Mutational analysis of a minibinder against a NUMOD-like domain protein

The starting design was an 82-residue helical minibinder that lay with its fourth helix against a largely hydrophobic patch of its target, a DNA endonuclease I-HmuI-like NUMOD-like domain-containing protein. However plausible, the structures and binding effects described here were computed, not measured.

Target sequence: MKCEYIRGTDYLIYEDSTVISPKGRTISPWKENNTGYYLFRVRRNKKPLCLRLHRILAESFLDNPKGYTYVCHLNDIKDDNRLENLAWGMPPKNAQEGYDNGCYAYPTRRFYGVKVVCHMTEKVFIFKSIRSCADSLKLNRKNISAVLKGKKTNTYPFDFEYFEMPND

Starting binder sequence: MTEKEKRELHKQLDLIMEKHIKNLDDATLNKLNQYADKFVEKYGKEDVLQAQEDYYEEKGDMSPAEIMILGTMHQRAKMLPQ

Computed backbone of the complex, before any changes:
Amino acid sequence: MKCEYIRGTDYLIYEDSTVISPKGRTISPWKENNTGYYLFRVRRNKKPLCLRLHRILAESFLDNPKGYTYVCHLNDIKDDNRLENLAWGMPPKNAQEGYDNGCYAYPTRRFYGVKVVCHMTEKVFIFKSIRSCADSLKLNRKNISAVLKGKKTNTYPFDFEYFEMPND
Amino acid sequence: MTEKEKRELHKQLDLIMEKHIKNLDDATLNKLNQYADKFVEKYGKEDVLQAQEDYYEEKGDMSPAEIMILGTMHQRAKMLPQ
Repeated sequence: MKCEYIRGTDYLIYEDSTVISPKGRTISPWKENNTGYYLFRVRRNKKPLCLRLHRILAESFLDNPKGYTYVCHLNDIKDDNRLENLAWGMPPKNAQEGYDNGCYAYPTRRFYGVKVVCHMTEKVFIFKSIRSCADSLKLNRKNISAVLKGKKTNTYPFDFEYFEMPND
Repeated sequence: MTEKEKRELHKQLDLIMEKHIKNLDDATLNKLNQYADKFVEKYGKEDVLQAQEDYYEEKGDMSPAEIMILGTMHQRAKMLPQ
């Protein structure tokens, strides 16, 4: 099961939403009454910090190629923090327009990965994230991100493009 | 290119893979370009390109990182004059 360090801490988060402290203890999230979101506490730079579980899962395991600032539960159930139920998106529109208060995300469960095509061999690689792509190619993630965003001329022997992952 | 020369080039490619597979930072990519330059100088552009393609075919299933190494040198060799 893949895991990542939570940014700026020695805590680990796993794809199944499990959070492990630096001493190896499982951290139990709790539901915040005001919002319905699940929170957990970490120490970052020796200060306590409360983090939103769904936000940390999305930041850790879901690429955000369009730079959205909001993480949506696709089925609108805030207890359901499976990765396939999370997506980067837009905050909900205000109620004056009569729209649902749910998060506005792209239709369908959109996971943006990276499609890589080798110039020499035409072999195709599909990676679920820029991080996975960089790890597999042994490249710097920031350089790949810059190429994808058009901020850096692609000098690699591969073509890179964003790839909308299938729902299954 | 003779078969003996191709086998020597393939042995050098094996050594390059073993040496650099763990991290392909900009310094390593520059070293790969230098290797490609030396191969073209010694064997000629078209023979190097064909030998690199033969290497891919003969090795079978190469990892993404191995293909990155080979592809970097192949791209460089294509850019060089004959």

Along binder helix 4, Pro64, Ile67 and Met68 covered a target surface that included Phe125, Phe127, Tyr156 and Phe158, while Gln75 hydrogen-bonded to the backbone of target Thr155. The target's Met120 was met by Leu70 and His74 of the same helix and by Glu53 and Tyr56 of helix 3. From a binder loop, Leu24 made a main-chain hydrogen bond with target Lys138. Each mutant was compared with the parent sequence, meaning the best design up to that point.

1. P64W and M68F altered helix 4, where Pro64 had rested on target Phe125, Phe127 and Ser136, and Met68 on Leu139, Tyr156, Pro157 and Phe158. Predicted binding suffered greatly, and no reliable complex was obtained. Tryptophan may have been too large for the proline's site, although the two mutations were not separated.

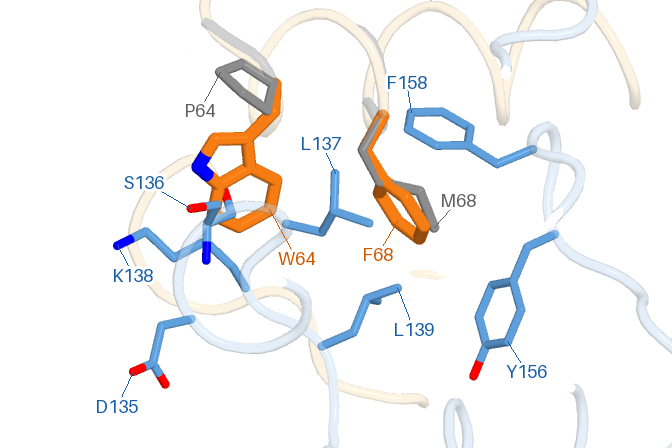
P64W and M68F laid onto the parent pose, with old side chains in gray, new ones in orange and target residues, including Ser136, Leu139 and Phe158, in blue. Throughout, dashed lines are the polar contacts of just the one model drawn; a bond that most other predictions lack is treated as absent in the text.

2. P64M replaced the same proline, and Q75L removed the glutamine that bonded to target Thr155 and lay against Pro157. With these mutations, the binder appeared in the model to bind less tightly. Its placement was uncertain, but leucine cannot make the side-chain hydrogen bond and methionine lacks proline's compact rigidity, so either could have contributed.

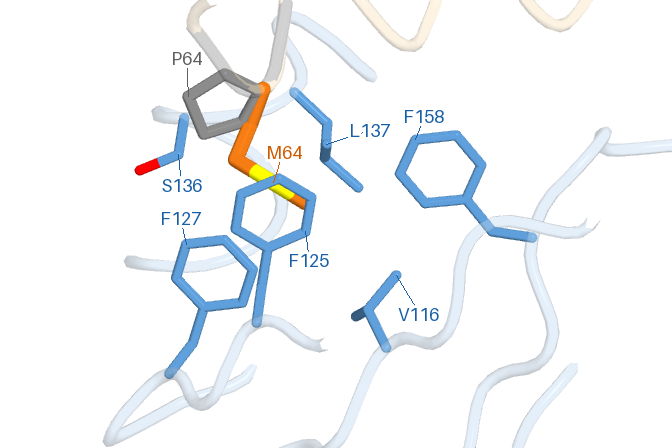
P64M superposed on the parent pose, near target Phe125, Phe127 and Ser136.

3. K22Y changed a loop lysine that grazed target Lys138, and M68F changed the methionine lying on target Leu139 and Tyr156 to Phe158. The pair was predicted to underperform the parent sequence. Without a dependable pose, the loss could not be assigned to either mutation.

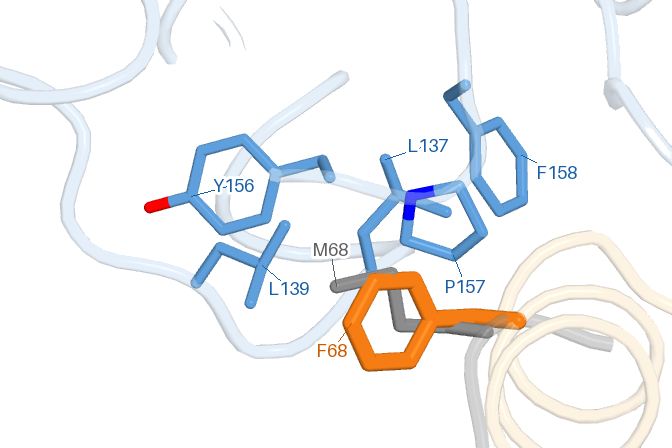
M68F beside target Leu139, Tyr156, Pro157 and Phe158.

4. A65T enlarged a helix 4 alanine in faint contact with target Ser136, Leu137 and Lys138. The mutation was expected to render the binder less potent, and the complex was poorly defined. A β-branched side chain may have crowded the target or suited the helix less well.

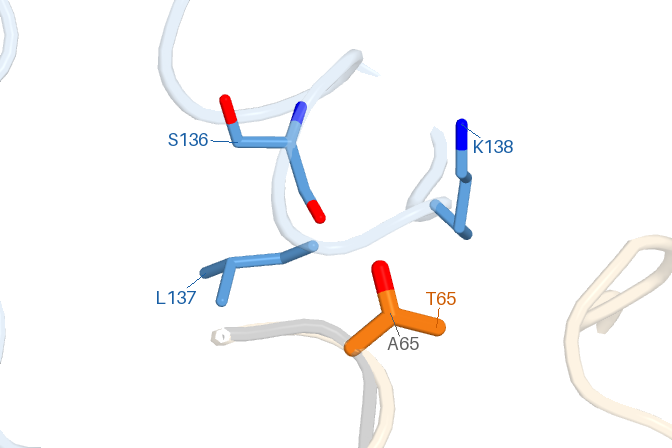
A65T laid onto the parent pose, facing target Ser136, Leu137 and Lys138.

5. M62E placed an acid in the loop before helix 4, where methionine had only just reached target Lys123. Computed binding suffered. No trustworthy pose emerged to suggest a salt bridge with the lysine, and the original contact was too slight to explain the loss.

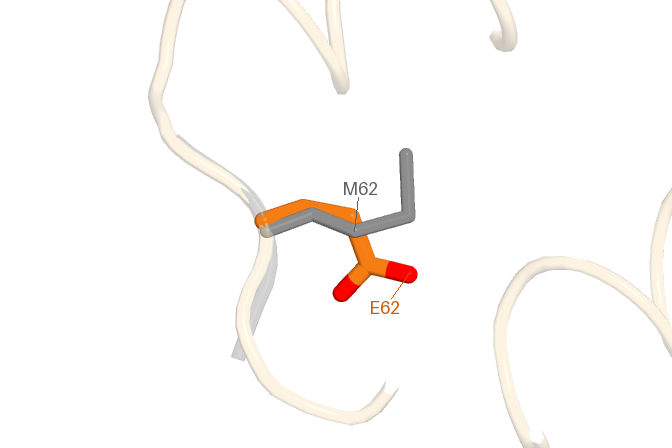
M62E on the parent pose, with no target residue near enough to be drawn.

6. Y56A truncated the helix 3 tyrosine that covered target Met120 and Thr121, while L70K replaced a helix 4 leucine that also met Met120. The modelled binder appeared to hold the target far less tightly and had no clear placement. Removing a ring and adding a charge probably spoiled the nonpolar surroundings of Met120, though each mutation's share was unknown.

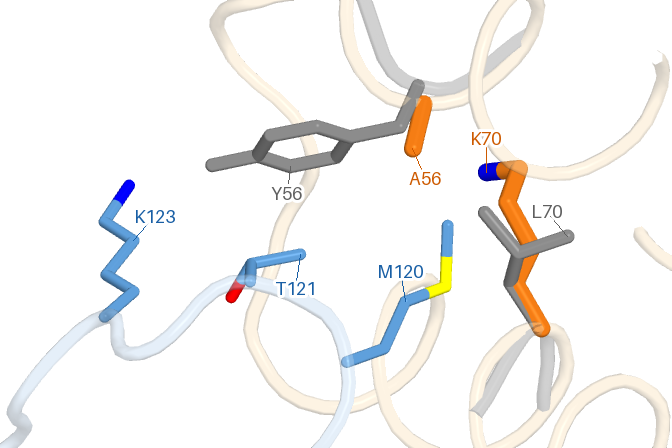
Y56A and L70K overlaid on the parent pose, with target Met120, Thr121 and Lys123.

7. A65F put a ring in place of the alanine bordering target Ser136 to Lys138. This mutant fell below the parent sequence in predicted binding and gave no reliable pose. Together with A65T, it suggested that there was little spare room at this position.

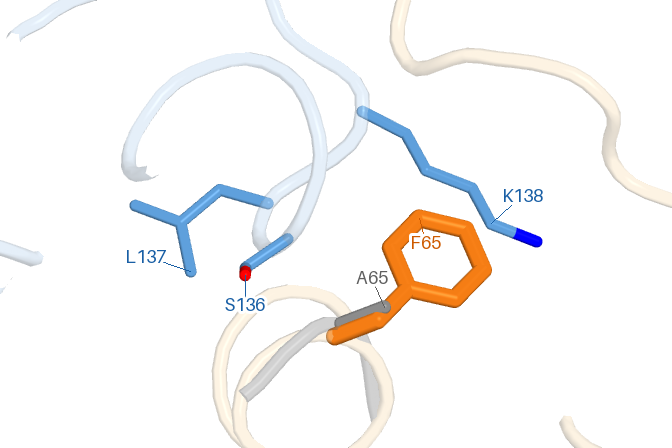
A65F next to target Ser136, Leu137 and Lys138.

8. M62W substituted tryptophan for the loop methionine that brushed target Lys123. The calculations pointed to a less potent binder of uncertain orientation. As neither charge nor aromatic bulk served here, methionine may have supported the shape of the binder's own loop.

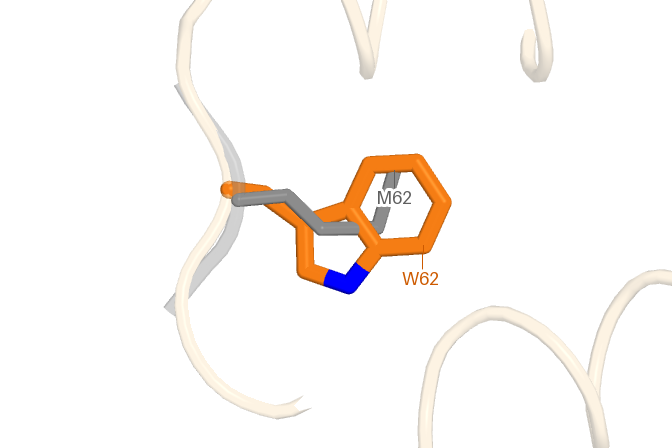
M62W, with no target residue within drawing distance.

9. E53M exchanged the helix 3 glutamate that lay against target Met120. Predicted binding improved, and this mutant became the parent sequence. Met53 kept the contact with Met120, whereas binder Tyr56 lost its own and remained on target Thr121. A flexible, nonpolar side chain was probably a better neighbour for the target methionine than a carboxylate, which is costly to shield from water.

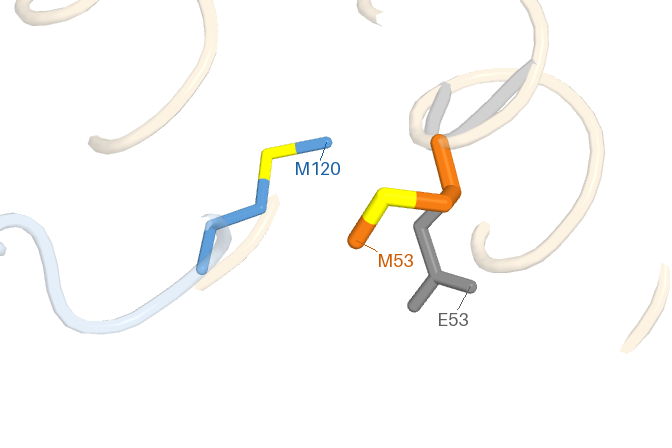
E53M beside target Met120, with the earlier binder laid onto the mutant's pose.

10. L24E replaced the loop leucine that leaned on target Lys138 and bonded to its backbone, and G71Y replaced a helix 4 glycine that scarcely reached target Met120 and Pro157. With both, the binder was predicted to bind far less tightly, and no credible complex resulted. Tyrosine may have overfilled a narrow gap, or glutamate may have disrupted the loop's nonpolar packing.

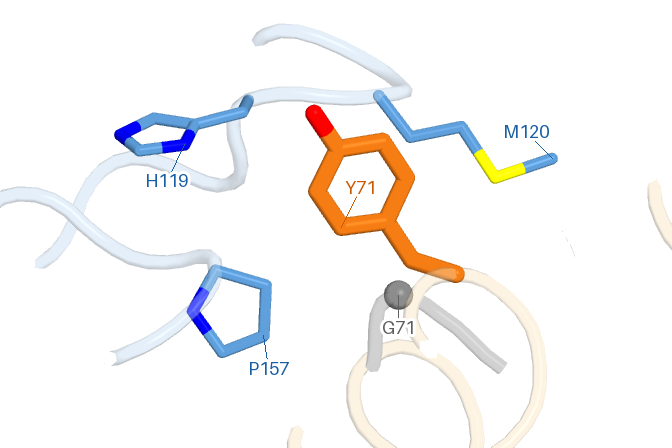
G71Y near target His119, Met120 and Pro157.

11. Q52F changed a helix 3 glutamine at the fringe of target Met120, and M68F again changed the methionine on target Leu139, Tyr156, Pro157 and Phe158. The pair outperformed the parent sequence in predicted binding and was carried forward. Phe68 retained those partners, while Phe52 remained marginal. Binder Ala65 settled against target Leu137 but lost a main-chain hydrogen bond to Ser136, which Pro64 also ceased to pack against. A phenyl ring plausibly suited this aromatic patch, but M68F was never tested alone. Its poorer showing in mutants 1 and 3 could have reflected the accompanying mutations or the different parent.

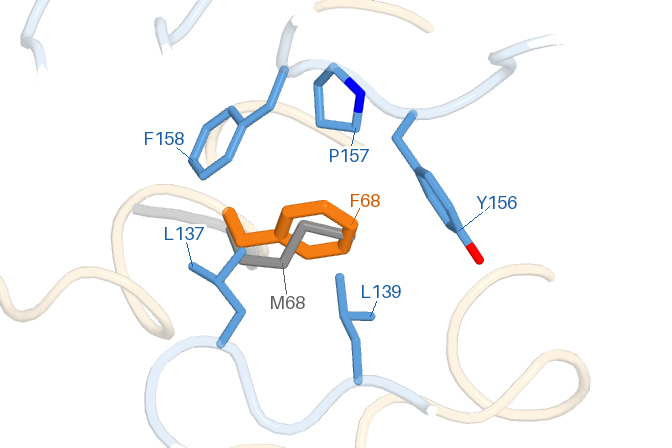
M68F among target Leu137, Leu139, Tyr156, Pro157 and Phe158.

12. K22Q altered the loop lysine skirting target Lys138, and A65W the alanine now seated on target Leu137. Together they were expected to make the binder much less potent. No pose could be trusted, but crowding by tryptophan seemed the likelier cause, given the results with threonine and phenylalanine at position 65.

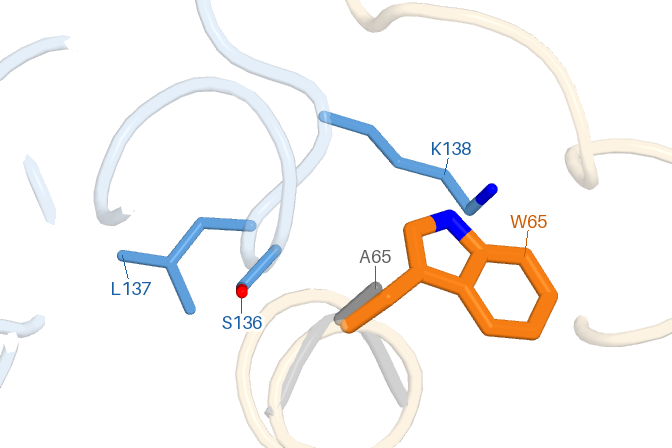
A65W alongside target Ser136, Leu137 and Lys138.

13. K22L replaced the same peripheral lysine, while Y56V shortened the tyrosine resting on target Thr121. Modelled binding suffered severely, leaving the interface unresolved. As in mutant 6, a smaller residue at position 56 may have failed to reach the target loop, although a second mutation confounded both cases.

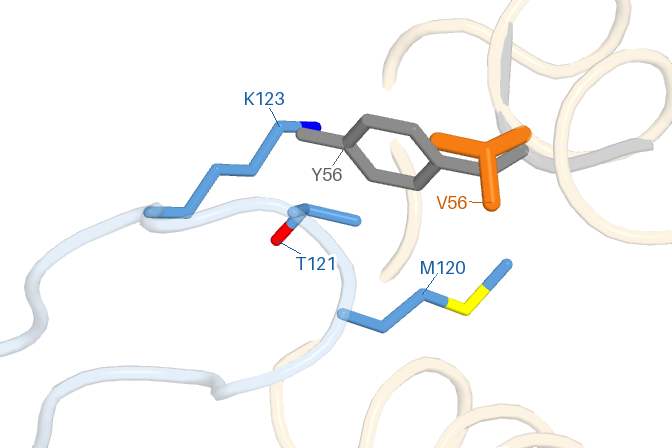
Y56V with target Met120, Thr121 and Lys123.

14. M62V introduced a short, branched residue where the loop methionine lightly touched target Lys123. With it, the binder appeared by computation to bind much less tightly and lacked a well-defined pose. The contacts did not explain this, but three dissimilar replacements had now fared poorly, consistent with a structural role for Met62.

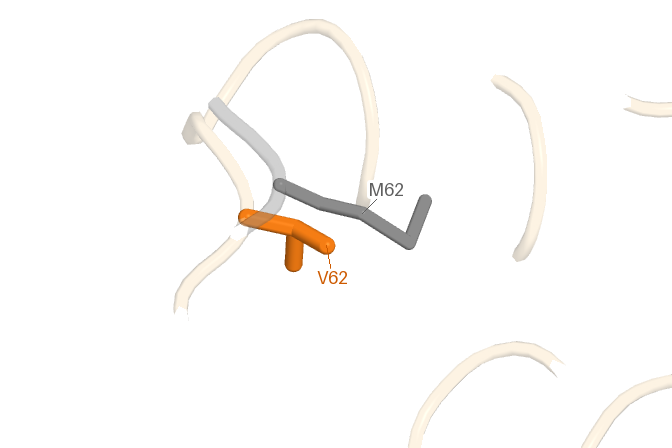
M62V, with no target residue close enough to appear.

15. I21L changed a loop isoleucine that grazed target Lys138, and G71A added a methyl group to the glycine facing target Met120 and Pro157. The mutant was predicted to outperform the parent sequence, and both mutations were kept. Leu21 stayed peripheral, whereas Ala71 now packed against Met120 and Pro157. Alanine probably filled a small gap and steadied the helix, although a contribution from I21L could not be excluded.

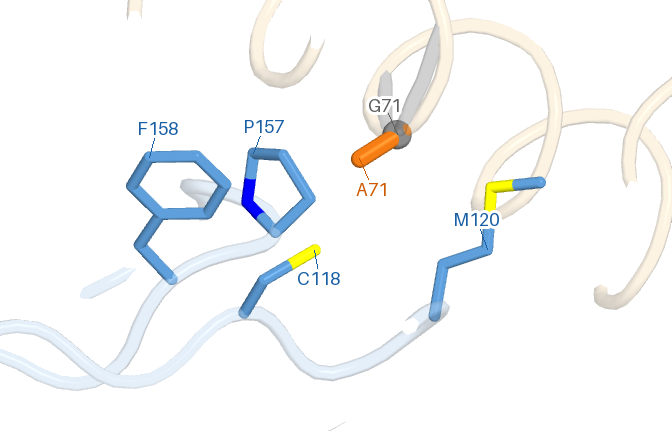
G71A amid target Cys118, Met120, Pro157 and Phe158.

Mutant 15 was the best design overall. It carried I21L, Q52F, E53M, M68F and G71A, had a confidently modelled interface and was predicted to bind far better than the starting design.

Final binder sequence: MTEKEKRELHKQLDLIMEKHLKNLDDATLNKLNQYADKFVEKYGKEDVLQAFMDYYEEKGDMSPAEIFILATMHQRAKMLPQ

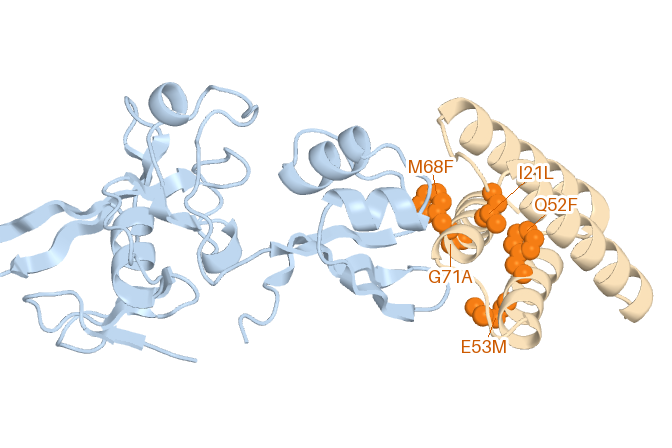
The whole final complex, with the target in pale blue, the binder in pale orange and side chains that differ from the start as orange spheres.

Taken together, the predictions favored a closely fitted, nonpolar face on binder helix 4. This placed compact Pro64 on target Phe125 and Phe127, Ile67 on Cys118, Phe125 and Phe158, and a large hydrophobic residue, Phe68 in the best design, on Leu139 and Tyr156 to Phe158. Alanine suited the close approaches at binder positions 65 and 71. Around target Met120, the preferred binder offered methionine rather than glutamate at position 53, together with Leu70 and His74, and kept the ring of Tyr56 on neighbouring Thr121. At the margins, binder Leu29 met target Tyr156, while Leu24 and Gln75 hydrogen-bonded to the target backbone at Lys138 and Thr155. The predictions disfavored enlarging Ala65 or replacing Met62. Less certainly, because the evidence came from paired mutations, they also disfavored bulk at binder positions 64 and 71, charge at 24 and 70, shortening of Tyr56 and loss of the Gln75 amide.